Q: What is the target?

A: It is a polyketide cyclase from Pseudomonadota, possibly just one domain of it. The structures and binding outcomes here are all computed, with nothing measured.

Q: The target sequence is: MFQALHQHLSGEFTLPLDIDSAYPLFTPSGETLWVPDWQPQYFHPANGHTSAGMVFSTGHGGETTLWTLADYDPASYRYCYVRVTPGSRLVQVAVSCQALDAANTRVCVSYTLTGLSEAGNVAIRDFATGYHAMLAEWRSLILAWRDSTGQP

The starting minibinder, of 93 residues, is: GLTRKQRRFEREAKKLIREIKRLVATGEDKQEEIEALIEKIRMAALKQGVGNAVKSLSAMNRKIRASAAERIDQAKLMEVVEAFERELIAVIQ

Predicted structure:
């Protein structure tokens, strides 16, 4: 009898960026700046403009993942994405930014994951094991991107 | 003087702002298209290392969204866009 795994994972990191520079980095277009092999395919809107209800897909490891931006509140510096990898898992990804001061931003990232199969449950357990290392790598990649632009 | 990246960003930003003005001049509801153009300018600022412009671009986007919610007239919206252009150029300098 299948039992879906359900997990909540949270973490945060600080970026030496003002909040208006940090916040756009967590959109599909913004992630093209710093995420290796990030190639979203946009269904709506076709131009990939970040908007509530936008739909796009990504590919990884032979899997296709479908995304929607379920909650988009730029006035409060929040995103909530829902993504599904069919037959495997459904994930809610929440990102929020808080200004620590004029030049520094706290980024909070949470994942809520639900398995849709035994293979999906395995993928979730593997993801959970590496979660905080993943967030540390996000920070490292963003900093490497910033350094490549010549920003002090 | 401006760096080569700052000049490239300025040229691209002016081009996209001209398109925003054209959309405003139609008098039609083009809010999503206008916000898409603002996002393109913001991404260009980030990509070219002109990060000091990003705060002004985010403020403009908030003002454009507020203007649409209040359904202000075309002339007022054009004033918002023109004020933003002046501010953006000044920030680049």
């Amino acid at each position: 009898m299948f039992q879906a795994l359900h997990q909540h994972l949270s973490g945060e990191f600080t970026l030496p960026l003002d909040i208006d520079s940090a916040y756009p980095l967590f959109t599909p277009s913004g992630e093209t700046l710093w995420v290796p092999d990030w190639q979203p395919q946009y269904f709506h809107p076709a131009n990939g403009h970040t908007s509530a209800g936008m739909v796009f897909s990504t590919g990884h490891g032979g899997e296709t993942t479908l995304w929607t931006l379920a909650d988009y509140d730029p006035a409060s510096y929040r995103y909530c994405y829902v993504r599904v990898t069919p037959g495997s898992r459904l994930v809610q990804v929440a990102v929020s930014c808080q200004a620590l001061d004029a030049a520094n931003t706290r980024v909070c990232v949470s994942y809520t994951l639900t398995g849709l199969s035994e293979a999906g449950n395995v993928a979730i357990r593997d993801f959970a094991t590496g979660y905080h290392a993943m967030l540390a790598e996000w920070r490292s990649l963003i900093l490497a991107w910033r350094d490549s632009t010549g920003q002090p | 003087g401006l760096t080569r990246k700052q000049r490239r960003f300025e040229r691209e930003a002016k081009k996209l702002i001209r398109e925003i003005k054209r959309l405003v001049a139609t008098g039609e509801d083009k809010q999503e298209e206008i916000e898409a153009l603002i996002e393109k300018i913001r991404m260009a600022a980030l990509k070219q290392g002109v990060g000091n412009a990003v705060k002004s671009l985010s403020a403009m986007n908030r003002k454009i969204r507020a203007s649409a919610a209040e359904r202000i007239d075309q002339a007022k919206l054009m004033e918002v866009v023109e004020a933003f252009e002046r501010e953006l150029i000044a920030v680049i300098q």

Where is the site?

A: It spans the target's helical residues Asp20, Ser21, Pro24, Ser29, Leu33, Trp145 and Thr149, loop residues such as His49, Thr50 and Pro74, and strand residues Tyr72 and Tyr77. Each trial edits the best binder so far, the reference, and is compared with it.

Q: The first trial changes binder Arg42 to Gln and Asn61 to Asp. Arg42, in helix 2, rests on target Pro24; Asn61, in helix 3, has no lasting target contact. Is this predicted to improve on the reference?

A: Yes, it is an improvement, and both edits carry forward. Neither new residue holds a steady contact here, so contacts leave the gain unexplained, and neither edit can take sole credit.

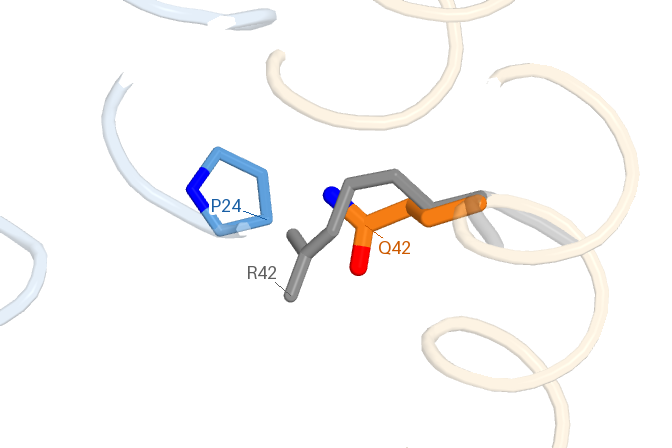
Arg42 to Gln near target Pro24, with the old side chain gray, the new one orange and target residues blue. Dashes in these pictures mark polar contacts in a single prediction; the discussion ignores those that don't recur across predictions.

Q: Binder Met43, in helix 2, lies against target Ser29. Would Met43 to Asp be expected to bind less well?

A: Yes, far less well, and no reliable placement emerges. A short, charged side chain probably cannot replace methionine's flexible, nonpolar surface.

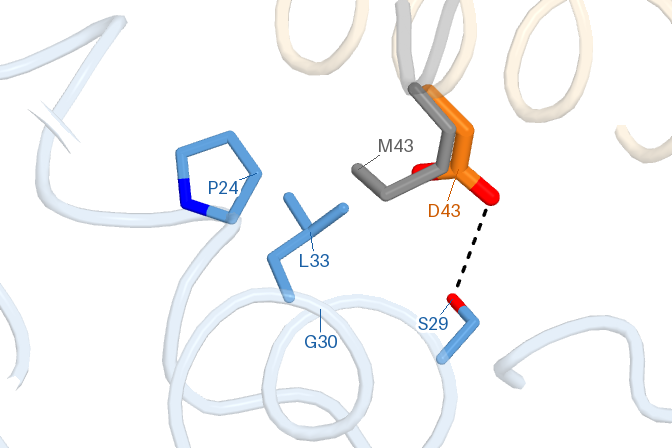
Met43 to Asp near target Pro24, Ser29, Gly30 and Leu33.

Q: Binder Lys47, in helix 2, touches target Leu33. Arg62, in helix 3, forms a salt bridge with target Asp20 and a hydrogen bond with Tyr77. Could Lys47 to Tyr with Arg62 to Glu weaken the predicted interaction?

A: Yes, it likely weakens it greatly. Tyr47 still meets Leu33, but Glu62 loses its hold. A negative charge near Asp20 is a plausible cause, though the edits are not separated.

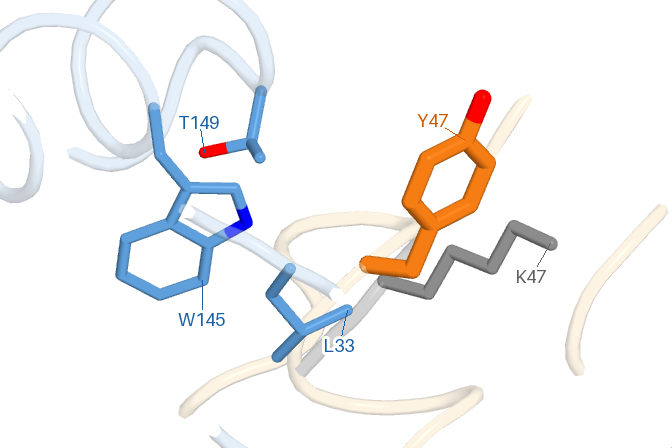
Lys47 to Tyr near target Leu33, Trp145 and Thr149.

Q: In binder helix 2, Ala36 touches target His49, while Glu39 hydrogen-bonds to target Ser29, His49 and Thr50. Is Ala36 to Gln with Glu39 to Ala a predicted improvement?

A: No, a large step backward. The binder sits differently, with Gln36 bonding to target Gly150's backbone and Ala39 against target Thr149. Losing the glutamate's bonds may unseat it, although the bulkier Gln36 could contribute.

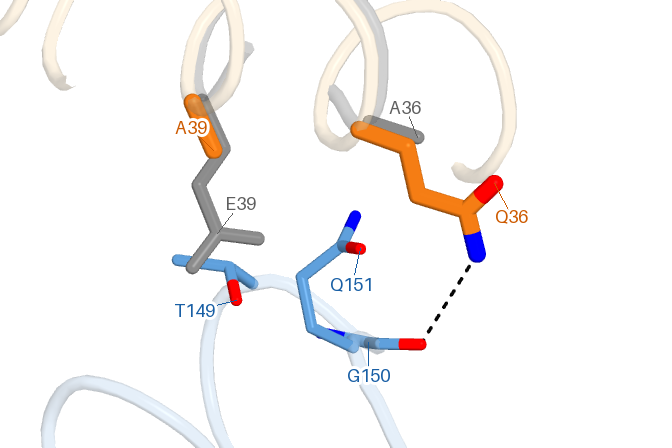
Glu39 to Ala and Ala36 to Gln near target Thr149, Gly150 and Gln151, with the old binder overlaid on the new pose.

Q: Binder Val54, in helix 3, leans on target Ser21. Would Val54 to Ser bind less well in the model?

A: No, it is predicted to bind better, and joins the reference. Ser54 touches target Asp20 and Ser21 and hydrogen-bonds to Ser21. Binder Gly51's backbone also gains a bond to Ser21, and binder Ser58 to Asp20. A small hydroxyl side chain seems to suit this polar patch.

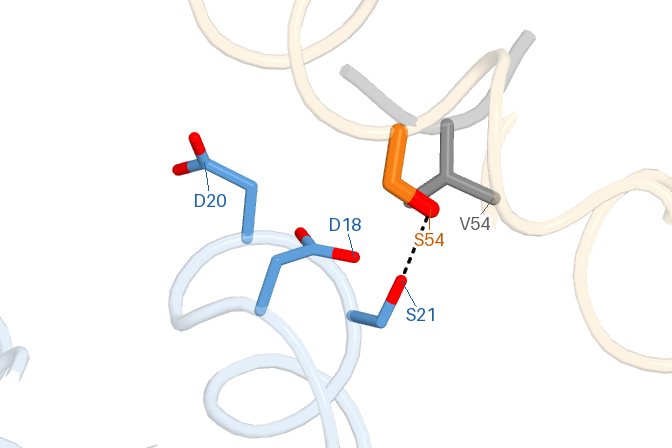
Val54 to Ser near target Asp18, Asp20 and Ser21.

Q: Binder Leu46, in helix 2, nestles among target Ser21, Pro24, Leu33 and Trp145. Could Leu46 to Ile weaken the modelled interaction?

A: Yes, sharply. Ile46 gains a backbone bond to target Gln151 but loses Leu33, and the bonds from binder Glu39 to His49 and Gly51 to Ser21 disappear. Isoleucine branches closer to the backbone, which probably fits this largely nonpolar pocket poorly.

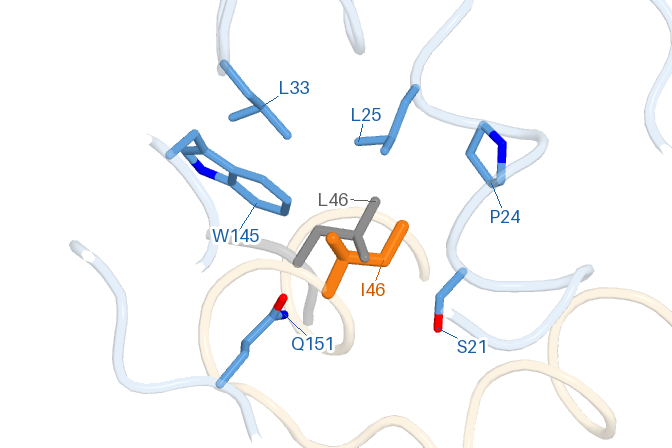
Leu46 to Ile near target Ser21, Pro24, Leu33 and Trp145.

Q: Binder Leu46 fills that pocket, and Arg62 now hydrogen-bonds to target Tyr77 and the backbone of Pro74. Is Leu46 to Val with Arg62 to Gln predicted to be better?

A: No, much worse. Val46 reaches only Trp145, and Gln62 touches target Ala75 without arginine's bonds. Binder Glu39 and Met43 also lose target Ser29. Either shortened side chain could be responsible.

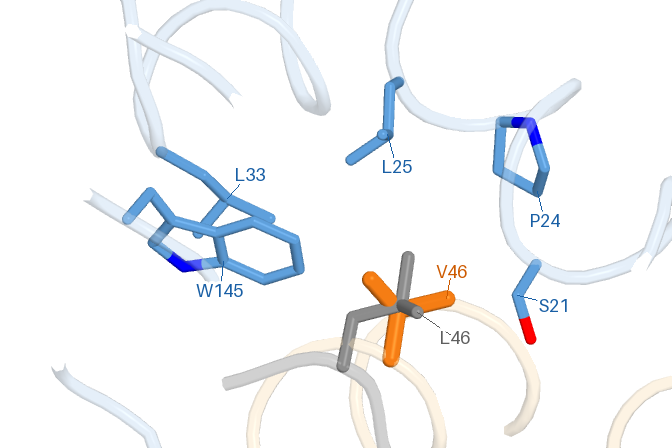
Leu46 to Val near target Ser21, Pro24, Leu33 and Trp145.

Q: Binder Glu39 bonds to target Ser29, His49 and Thr50, including Thr50's backbone. Would Glu39 to Met alone be expected to bind less well?

A: Yes, far less well, with no dependable pose. Methionine has similar reach but no carboxylate, suggesting that these hydrogen-bond donors need a strong acceptor.

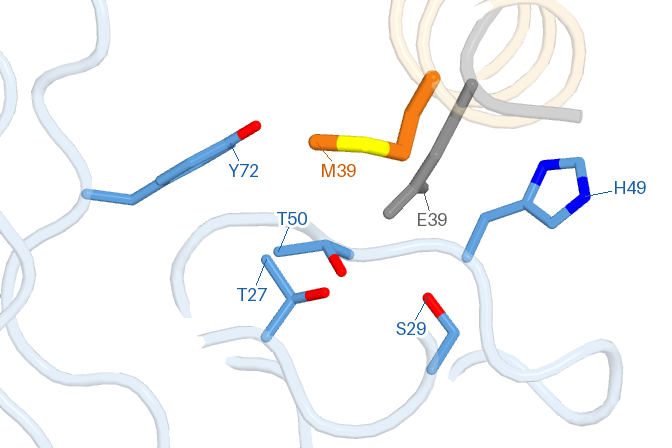
Glu39 to Met near target Ser29, His49 and Thr50.

Q: Could Leu46 to Val alone, at the pocket of target Ser21, Pro24, Leu33 and Trp145, weaken the predicted interaction?

A: Yes, greatly. Val46 keeps Ser21 and Trp145 but misses Pro24 and Leu33, and binder Glu39 loses His49. New contacts from binder Glu32, Arg62 and Arg65 do not compensate. Valine appears too short and too closely branched.

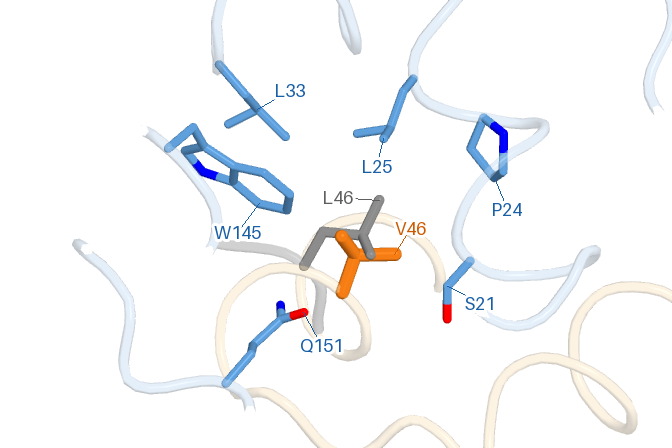
Leu46 to Val near target Ser21, Pro24, Leu33 and Trp145.

Q: Binder Gly49, in a loop, grazes target Thr149 and Gln151, while Arg62 bonds to target Pro74 and Tyr77. Is Gly49 to His with Arg62 to Val a predicted improvement?

A: No, a large setback. The binder's new His49 rests on target Arg146 and Thr149, and Val62 on target Pro74 and Ala75. Valine's side chain cannot make arginine's hydrogen bonds, which may matter, but this trial cannot apportion the loss.

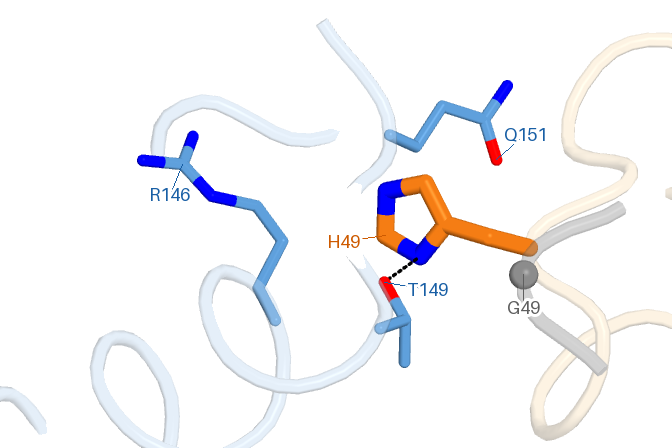
Gly49 to His near target Arg146, Thr149 and Gln151.

Q: Would Arg62 to Pro, replacing that same partner of target Pro74 and Tyr77, bind less well in the model?

A: Yes, much less well. Pro62 has no persistent contact, and binder Ser54 stops resting on target Ser21. Proline removes the bonds and may also distort helix 3.

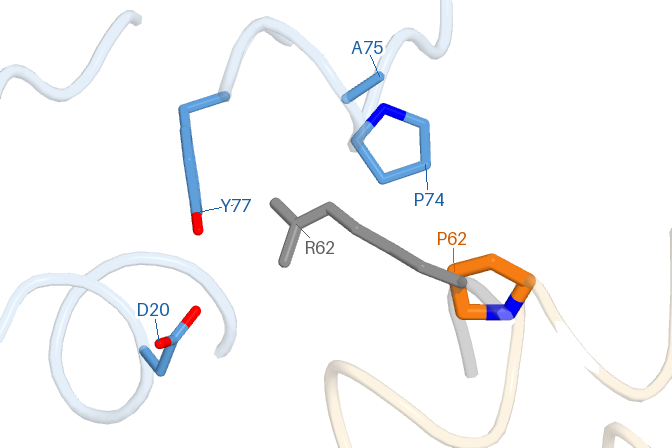
Arg62 to Pro near target Asp20, Pro74, Ala75 and Tyr77.

Q: Binder Leu46 sits in the pocket by target Trp145, and Lys55, in helix 3, brushes target Asp20. Could Leu46 to Lys with Lys55 to Arg weaken the predicted interaction?

A: Yes, severely, leaving no trustworthy placement. Burying a charge in the pocket is the likelier cause, though neither edit is isolated.

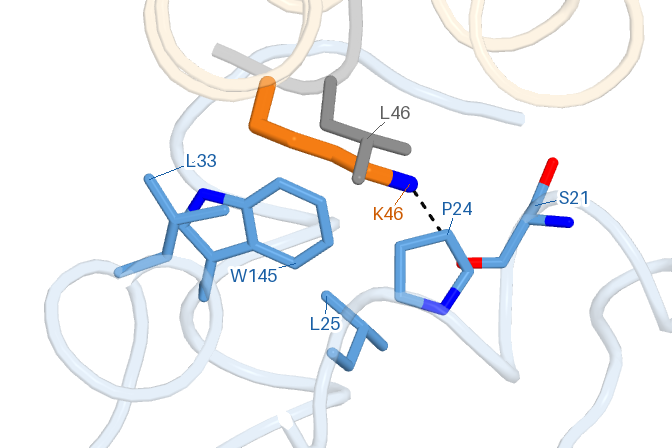
Leu46 to Lys near target Ser21, Pro24, Leu33 and Trp145.

Q: Binder Met60, in helix 3, has no regular contact with the target. Is Met60 to Phe predicted to improve on the reference?

A: Yes, and it carries forward. Phe60 also stays clear of the target, so contacts offer no explanation. The ring might steady the binder's own fold.

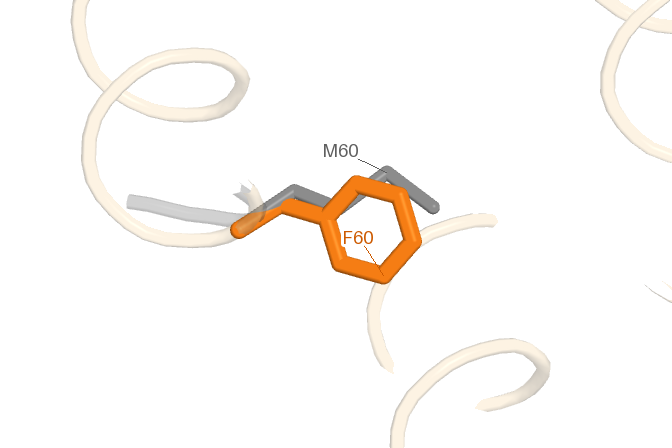
Met60 to Phe, with no target residue near enough to draw.

Q: Binder Val50, in the loop, only skims target Gln151. Would Val50 to Ile be expected to bind less well?

A: No, about as well, so the reference stays. Ile50 makes no lasting contact, and a similar side chain at the margin probably changes little.

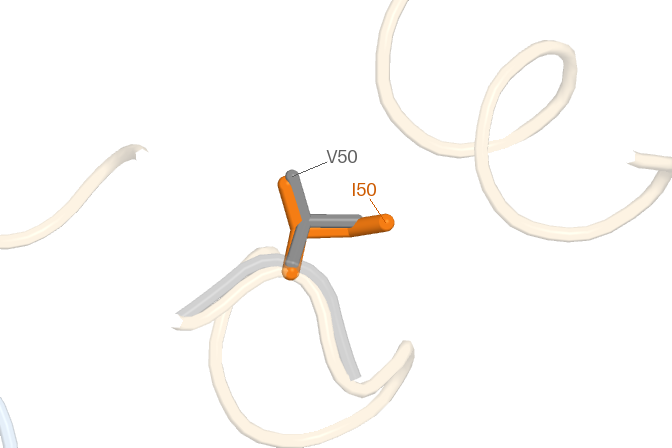
Val50 to Ile, with no target residue near enough to draw.

Q: With Phe60 in place, binder Leu46 still contacts target Ser21, Pro24, Leu33 and Trp145. Could Leu46 to Ile weaken the predicted interaction now?

A: Yes, again greatly. Ile46 misses Leu33, while binder Glu39, Gln42 and Met43 lose their links to target His49, Pro24 and Ser29, respectively. A poor fit here seems to disturb much of helix 2.

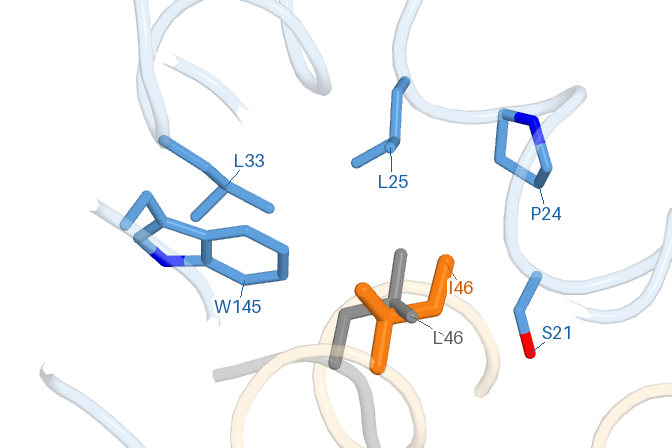
Leu46 to Ile near target Ser21, Pro24, Leu33 and Trp145.

Q: Binder Gly49 lightly touches target Thr149 and Gln151. Is Gly49 to His alone a predicted improvement?

A: No, roughly equal, and it is not kept. The histidine meets target Trp145, Arg146 and Thr149, but binder Lys5 loses its bond to Thr149's backbone, perhaps an even trade. This points to Arg62 to Val as the cause of the earlier paired loss, although the reference has since changed.

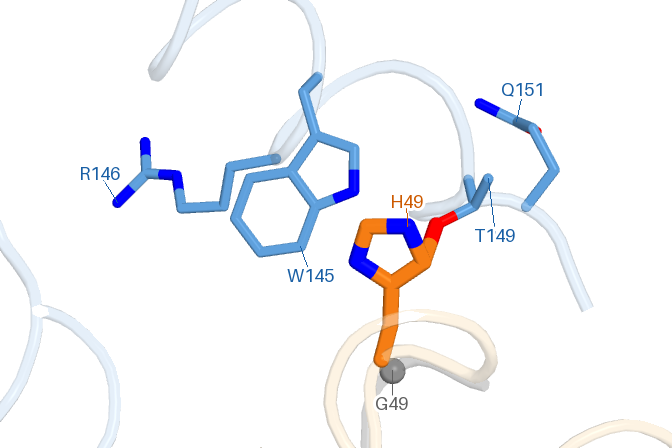
Gly49 to His near target Trp145, Arg146, Thr149 and Gln151.

Q: Binder Lys47 grazes target Leu33 and Thr149, and Gly49 grazes target Thr149 and Gln151. Would Lys47 to Leu with Gly49 to Ser be expected to bind less well?

A: Yes, far less well. Leu47 rests on Leu33 and Ser49 hydrogen-bonds to Thr149, so the contacts do not account for the loss, and either edit could cause it.

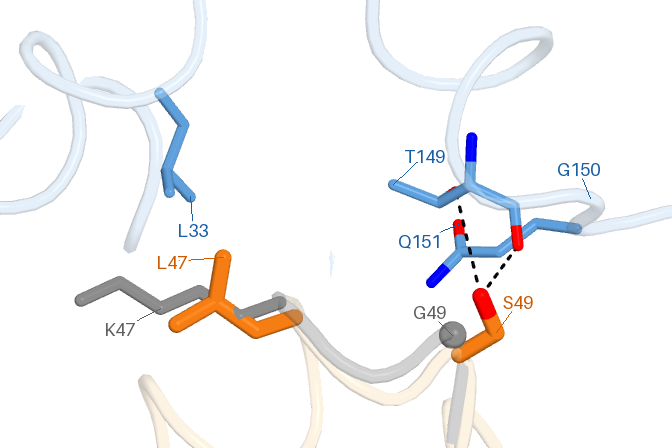
Gly49 to Ser and Lys47 to Leu near target Leu33, Thr149, Gly150 and Gln151.

Q: Could Glu39 to Arg, at the binder's link to target Ser29, His49 and Thr50, weaken the predicted interaction?

A: Yes, drastically, and no credible pose remains. Arginine is bulkier, positive and a hydrogen-bond donor, where the target apparently needs an acceptor.

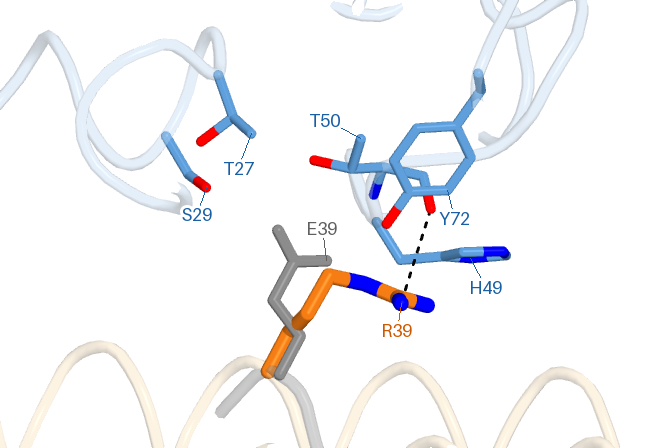
Glu39 to Arg near target Ser29, His49 and Thr50.

Q: Which design is best overall?

A: The one carrying Arg42 to Gln, Val54 to Ser, Met60 to Phe and Asn61 to Asp. It is predicted to bind far better than the start, with a confidently modelled interface.

Its sequence is: GLTRKQRRFEREAKKLIREIKRLVATGEDKQEEIEALIEKIQMAALKQGVGNASKSLSAFDRKIRASAAERIDQAKLMEVVEAFERELIAVIQ

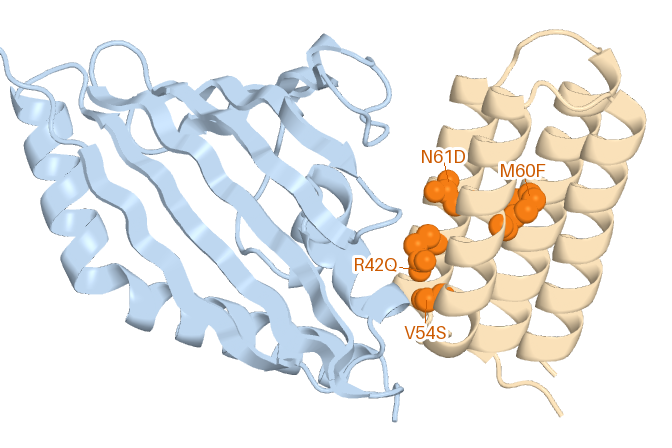
The final complex, with the target pale blue, the binder pale orange and side chains that differ from the start as orange spheres.

Q: What does this target want from a binder?

A: The predictions favor an anchored helix 2: Glu39 accepting hydrogen bonds from target Ser29, His49 and Thr50, Met43 covering target Ser29 and Gly30, and leucine specifically at 46, against target Pro24, Leu33 and Trp145. In helix 3, they favor small polar side chains, Ser54 and Ser58, facing target Ser21 and Asp20. Phe60 and the Gln42 and Asp61 pair are favored for less clear reasons, while the loop tolerates His49 or Ile50.

They argue against losing the carboxylate at binder position 39, aspartate at 43, and valine, isoleucine or probably lysine at 46. Arg62 is worth keeping despite not being among the final model's main contacts: every design replacing it fares much worse, though only proline is tried alone. Lys47 deserves similar caution, on the weaker evidence of paired edits.